# Designing a minibinder against a CopY family transcriptional regulator

Target, a CopY family transcriptional regulator: MPTSATEATPAQTPPRHGYMTDKDRYLDRLKRIEGQVRGVHRMVADEQYCIDILTQVSALTRALQAVALGLLDDHLKHCVLEAAHAGGDDADAKIKEATDAINRLVRS

Starting binder: SSSPELSEEQIRTIGRIFDKLSDLKERLVEKARDPEKAELARQIIEMLDNVADQLFAMAMSSISSPEDRARILRKYRAFKRIRLRR

Predicted complex (target, then binder):
Amino acid sequence: MPTSATEATPAQTPPRHGYMTDKDRYLDRLKRIEGQVRGVHRMVADEQYCIDILTQVSALTRALQAVALGLLDDHLKHCVLEAAHAGGDDADAKIKEATDAINRLVRS
Amino acid sequence: SSSPELSEEQIRTIGRIFDKLSDLKERLVEKARDPEKAELARQIIEMLDNVADQLFAMAMSSISSPEDRARILRKYRAFKRIRLRR
Repeated sequence: MPTSATEATPAQTPPRHGYMTDKDRYLDRLKRIEGQVRGVHRMVADEQYCIDILTQVSALTRALQAVALGLLDDHLKHCVLEAAHAGGDDADAKIKEATDAINRLVRS
Repeated sequence: SSSPELSEEQIRTIGRIFDKLSDLKERLVEKARDPEKAELARQIIEMLDNVADQLFAMAMSSISSPEDRARILRKYRAFKRIRLRR
């Protein structure tokens, strides 16, 4: 059980075709973020120095922001080019949705 | 080098997209005056610059009318002139 089966699970999963999709990049980032959250949880449980905990929370916040910015970048590229080809009121609605998402991200 | 010609409606839509991108970029430049938001605003402006460049390239490959190209070029240049303060 604790031998190679658990530790070999990532190695036993067939590698993808030598490239990584956007989804896989986001999932890898999110997996690292999960580990960071567990780390902060443990630091609080261990009553570690609050400044050290705040440093880790800041790193976590930046990591989540990077994911949000990547999602926004991918969506904005597709949204703008689709809207340009579609034209008309549907295009206006798509662009408004994208710009509203940007405003929301910056406001918070 | 011929790409499918964009319709007049599509060309007008591209113009409106540049106008909206410019409005957003102006708001982001103002947001960048806040030190807590400056780096985030700067990163989003970089995304908008990249998107505007791609939209402009697509438009120039798909518009043959010199007048229509000039209209889109003016809007693209207006967008690019919006800059972060030091």

All structures and binding outcomes here were computed, and none was measured.

## The middle of binder helices 1 and 2

With L24G, predicted binding came out weaker than for the starting design. L24, on binder helix 1, had rested against target T99 and I102, whereas glycine made no lasting contact. Removing the side chain probably left that patch uncovered, and glycine also tends to destabilize helices. The starting design was kept.

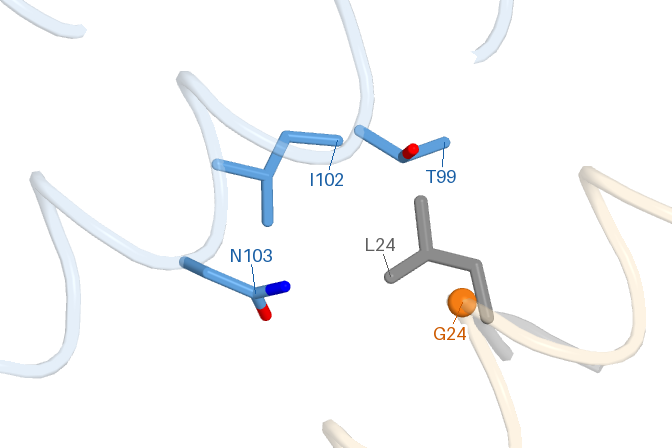
L24G near target T99, I102 and N103, with the old side chain in gray, the new one in orange and target residues in blue. Dashes in these pictures mark polar contacts in a single prediction; only those that persist from model to model count as bonds in the text.

Given N50S, the binder was predicted to bind about as well as before. N50, on helix 2, had no stable partner on the target, and serine only grazed target K77. Exchanging small polar residues at such a peripheral site apparently mattered little, and the mutation was not kept.

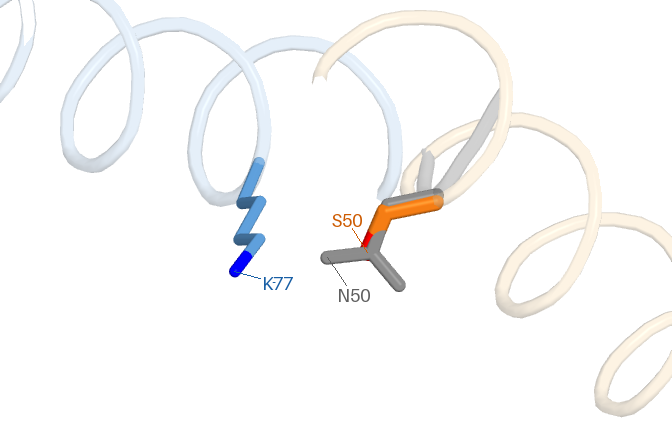
N50S beside target K77.

In the V51A variant, the modelled interaction with the target was strengthened. The helix 2 valine had touched target L76, K77 and V80, while alanine touched only L76 in this model. Fewer contacts need not mean a poorer fit: the smaller side chain may have let the helices settle together, and alanine favors a helix more than valine does. This became the best design so far.

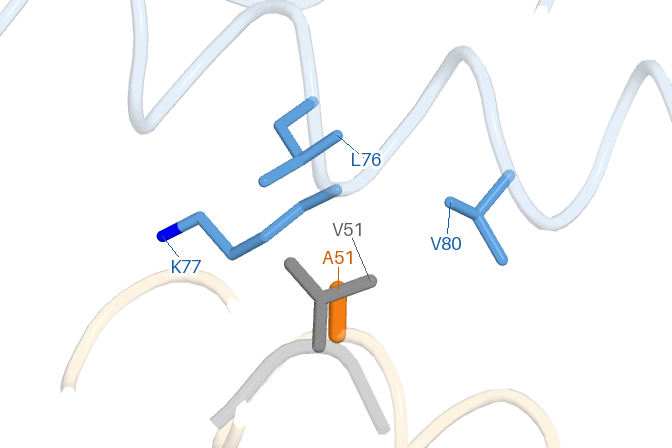
V51A with target L76, K77 and V80.

With M47I added, computed binding came out stronger again. Methionine, one turn before A51, had lain against target L69, L72 and D73. Isoleucine kept those contacts and also reached target L76. A compact, less flexible hydrophobic side chain seemed to suit this leucine-rich surface, and M47I was carried forward alongside V51A.

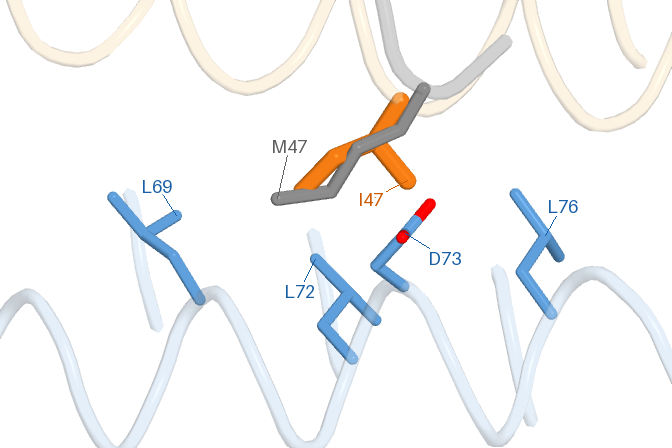
M47I with target L69, L72, D73 and L76.

Given L24E and F79L together, the binder was expected to bind better than the best design so far. Glutamate lay against target T99 and I102 as leucine had, presumably through the nonpolar stem that glycine lacks, and binder L28 gained contact with target I102. Binder position 79, on helix 3, had no stable target contact with either side chain, so any effect there was probably indirect. Neither mutation could be credited alone, and both were carried forward.

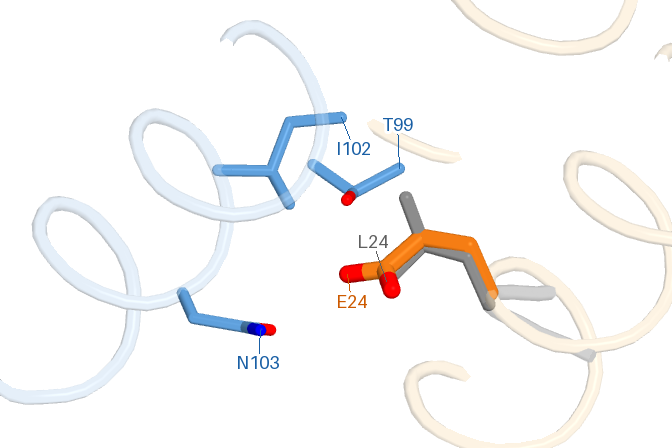
L24E with target T99, I102 and N103.

In the L48F variant, the predicted interaction was weakened. The helix 2 leucine had only brushed target L76 and I102, and phenylalanine pressed against both. However, binder E24 and L28 lost contact with target I102, and binder I47 lost target L72. Despite new hydrogen bonds elsewhere, the ring seemed to disturb its neighbors more than it helped, so L48 stayed.

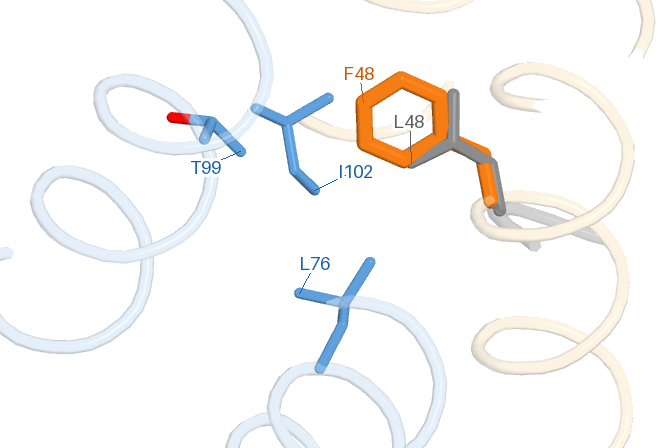
L48F with target L76, T99 and I102.

With Q54G, predicted binding came out about equal to the best design so far. The helix 2 glutamine had leaned on target K77, while glycine barely reached target L81. Binder T13 also lost its hydrogen bond to the backbone of target G88. Neither contact appeared essential here, but with nothing gained, Q54 was retained.

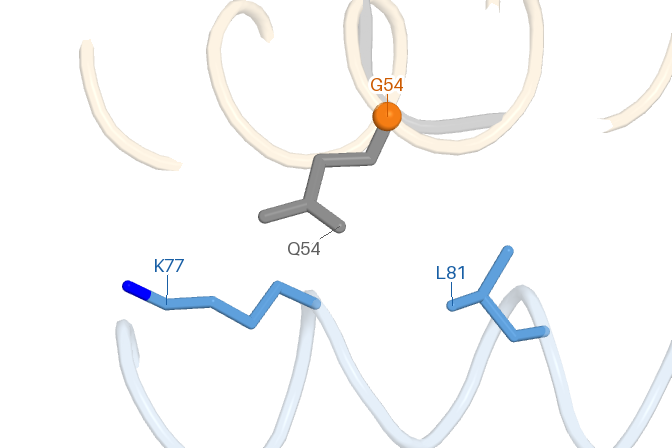
Q54G near target K77 and L81.

## The two ends of the interface

Given L40W and Q54Y, the binder was predicted to bind worse. Early in helix 2, L40 had contacted target Q65 and L69. Tryptophan kept both, added target L105 and V106, and hydrogen bonded to the L105 backbone, while tyrosine sat against target K77 as glutamine had. Binder I44 lost target L69, which may reflect crowding by the tryptophan, though the effects of the two mutations could not be separated. Both were dropped.

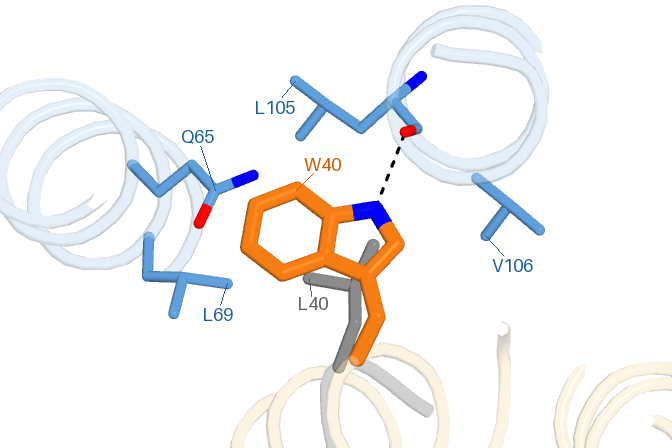
L40W with target Q65, L69, L105 and V106.

In the E9L variant, the modelled interaction was preserved. E9, near the start of helix 1, had hydrogen bonded to the backbone of target G88, a loop residue that leucine merely skimmed. A hydrogen bond at the rim competes with water, which may explain why losing it cost so little. The design kept E9.

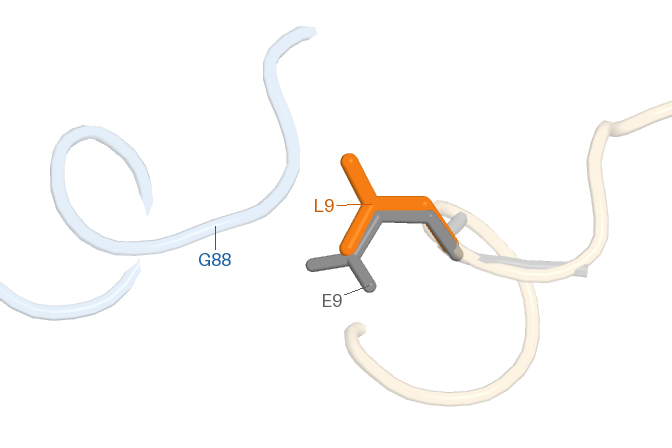
E9L beside target G88.

With R16I, computed binding came out weaker than for the best design so far. The helix 1 arginine had formed a salt bridge with target D92, which the shorter, uncharged isoleucine hardly touched. Binder E9 and T13 also lost their hydrogen bonds to target G88. Each of those had been lost before without a clear penalty, making the salt bridge the likelier cause. R16 stayed.

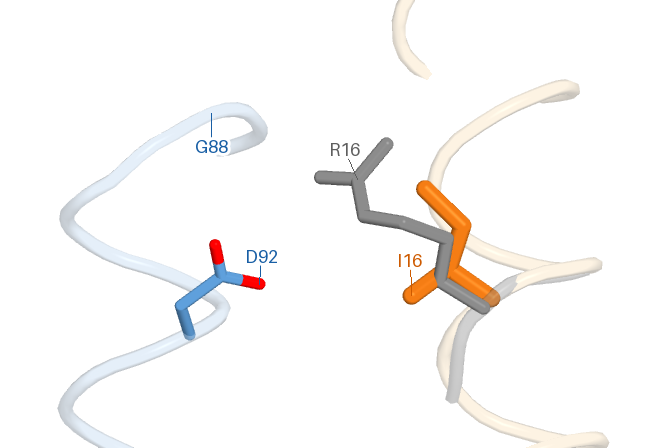
R16I with target G88 and D92.

Given L55I, the binder was expected to bind less well. The helix 2 leucine had sat lightly against target V80, L81 and A84. Isoleucine made firmer contact with V80 and A84, and binder Q54 picked up target L81, so the contacts did not explain the decline. Branching close to the backbone may have fitted this site poorly. The mutation was discarded.

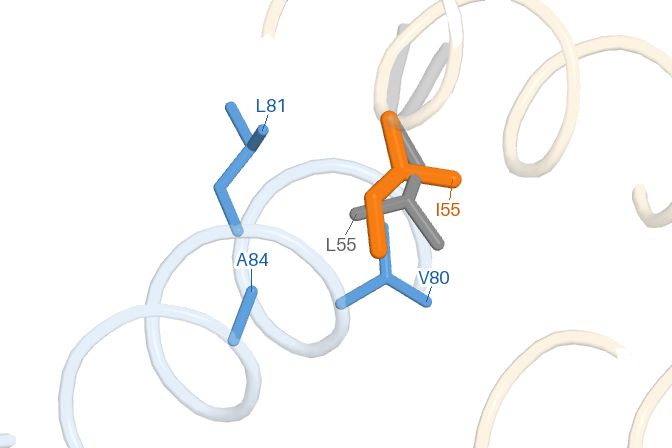
L55I with target V80, L81 and A84.

## The hydrophobic face

In the variant combining A51K and L55E, the predicted interaction was greatly weakened. A51 had been nestled against target L76 and V80 in the best design so far. Lysine gave up V80, lay along target L76 and K77, and formed a salt bridge with target D73. Glutamate left the surface around target V80 to hydrogen bond with target H85, while binder T13 and I14 lost their hold on target G87, G88 and A84. The new polar contacts probably could not repay the cost of putting charges into a hydrophobic face, and neither mutation was kept.

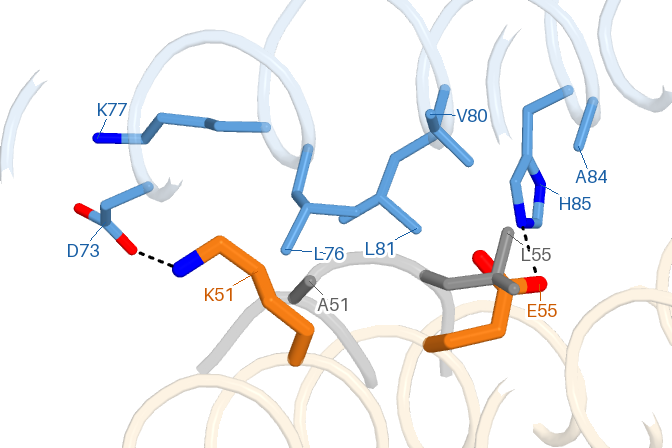
A51K and L55E with target D73, L76, K77, V80, L81, A84 and H85.

With L40E, modelled binding came out weaker. Glutamate abandoned the leucine's contacts with target Q65 and L69 and lay against target V106 instead, and binder K37 lost its hydrogen bond to the V106 backbone. A carboxylate was presumably a poor cover for the nonpolar L69, so the binder kept L40.

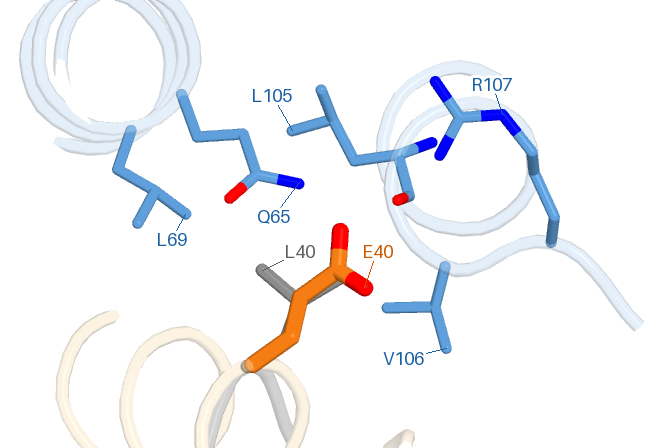
L40E with target Q65, L69, L105, V106 and R107.

Given L28Q, the binder was predicted to bind far worse. L28, late in helix 1, had been seated on target I102, whereas glutamine only grazed I102 and V106. Distant contacts went too: binder I44 lost target L69, and binder E9 and T13 lost their hydrogen bonds to target G88. This suggested that the leucine helped position the whole binder, a job that a polar side chain of similar size could not do. L28 was retained.

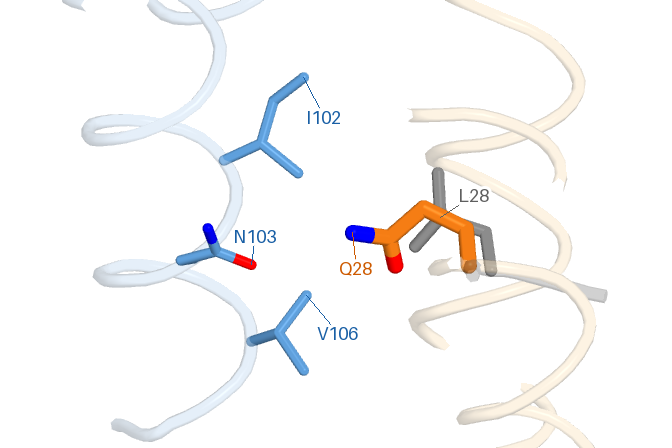
L28Q with target I102, N103 and V106.

In the variant with I17L and L55F, the computed interaction was much weaker. I17, on helix 1, had fitted among target V80, A83, A84 and I95, but leucine kept only I95 and shifted toward target A91. Phenylalanine reached in to target C79, V80 and I95, possibly competing for the same space. Binder K20 gained a salt bridge with target D92, while the hydrogen bonds to target G88 disappeared. Both mutations were hydrophobic, so shape was the likely problem, although neither could be blamed alone. Both were rejected.

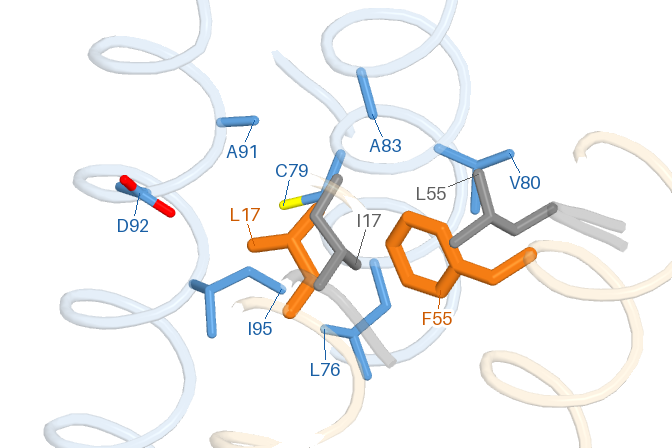
I17L and L55F with target L76, C79, V80, A83, A91, D92 and I95.

## Around target D73 and the polar rim

With N50H, predicted binding came out about level with the best design so far. Asparagine had made only glancing contact with target D73, and histidine did the same. As with serine earlier, this position seemed indifferent to the choice of polar side chain, and N50 was left in place.

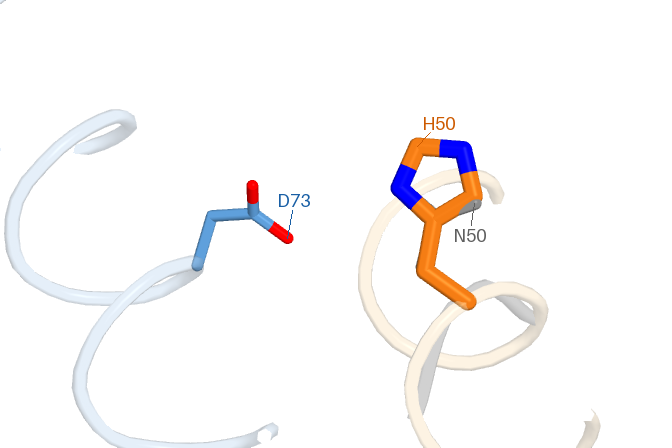
N50H beside target D73.

Given Q10G and R27K, both on helix 1, the binder was expected to bind worse. Q10 had rested on target H85 and hydrogen bonded to its backbone, and R27 had hydrogen bonded to target N103. Neither replacement held a lasting contact, and binder M58 also came away from target H85. Losing polar anchors at both ends of the helix plausibly explained the result, though their shares were unknown. The pair was not adopted.

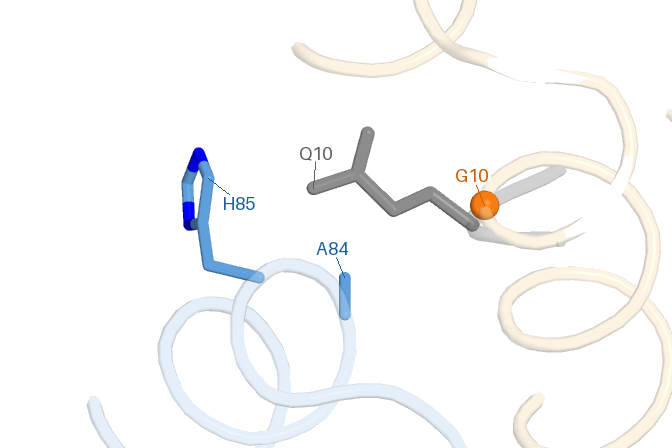
Q10G near target A84 and H85.

In the variant with R16I and I47E, the modelled interaction was severely weakened. Position 16 again lost its salt bridge with target D92. Glutamate at 47 gave up the isoleucine's contacts with target L69, L72 and L76, and put its negative charge beside that of target D73. Since R16I alone had carried a smaller penalty, I47E probably added to it through charge repulsion and lost hydrophobic contact. Neither was kept.

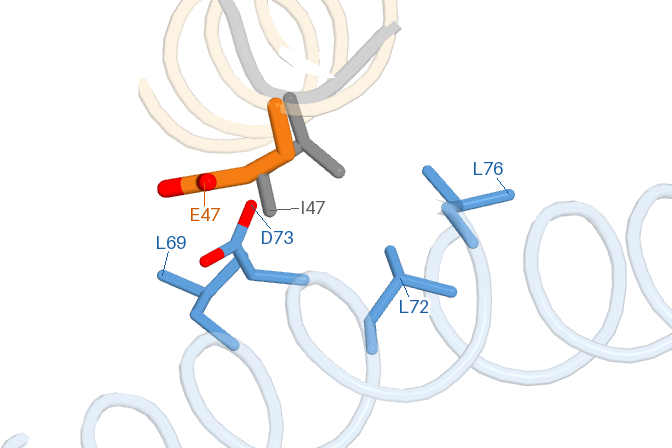
I47E with target L69, L72, D73 and L76.

## What this target wants from a binder

The best design overall carried L24E, M47I, A51 in place of valine, and F79L. It was predicted to bind far better than the starting design, with a confidently modelled interface.

Final binder: SSSPELSEEQIRTIGRIFDKLSDEKERLVEKARDPEKAELARQIIEILDNAADQLFAMAMSSISSPEDRARILRKYRALKRIRLRR

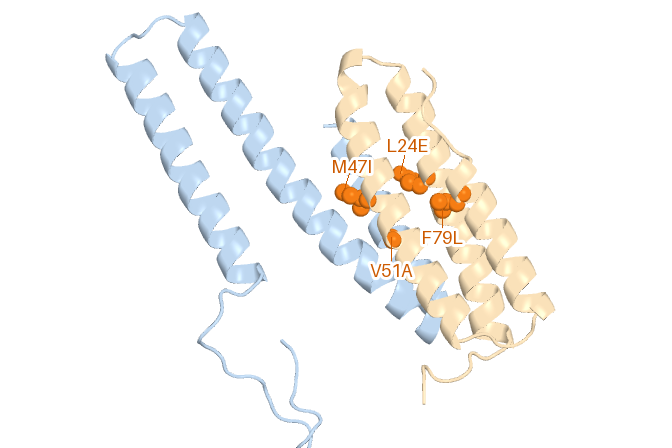
The final complex, with the target in pale blue, the binder in pale orange and side chains that differ from the start as orange spheres.

The predictions favored a closely fitted hydrophobic face built from binder helices 1 and 2. On helix 2, that meant leucine at 40 against target L69, isoleucine at 47 across target L69, L72 and L76, and a small alanine at 51 against target L76 and V80. Leucine was preferred at 48 and 55, even though it touched the target only lightly. On helix 1, leucine at 28 over target I102 looked especially important. Isoleucine at 17, between target V80 and I95, also looked worth keeping, though it was changed only as part of a pair. Position 24 seemed to need a side chain long enough to cover target T99 and I102, and it could carry a charge.

At the rim, the models favored arginine at binder position 16 opposite target D92 and, less certainly, Q10 against target H85 and R27 against target N103. Binder positions 9, 50 and 54 tolerated the single mutations tried.

The predictions argued against glycine at 24, polar or charged residues at 28 and 40, and a negative charge at 47 beside target D73. Variants with charges at both 51 and 55, or with aromatic rings at 40, 48 or 55, also fared worse, although among those only L48F was tried alone. Side chains that fitted without displacing their neighbors were favored over those that simply touched more of the target.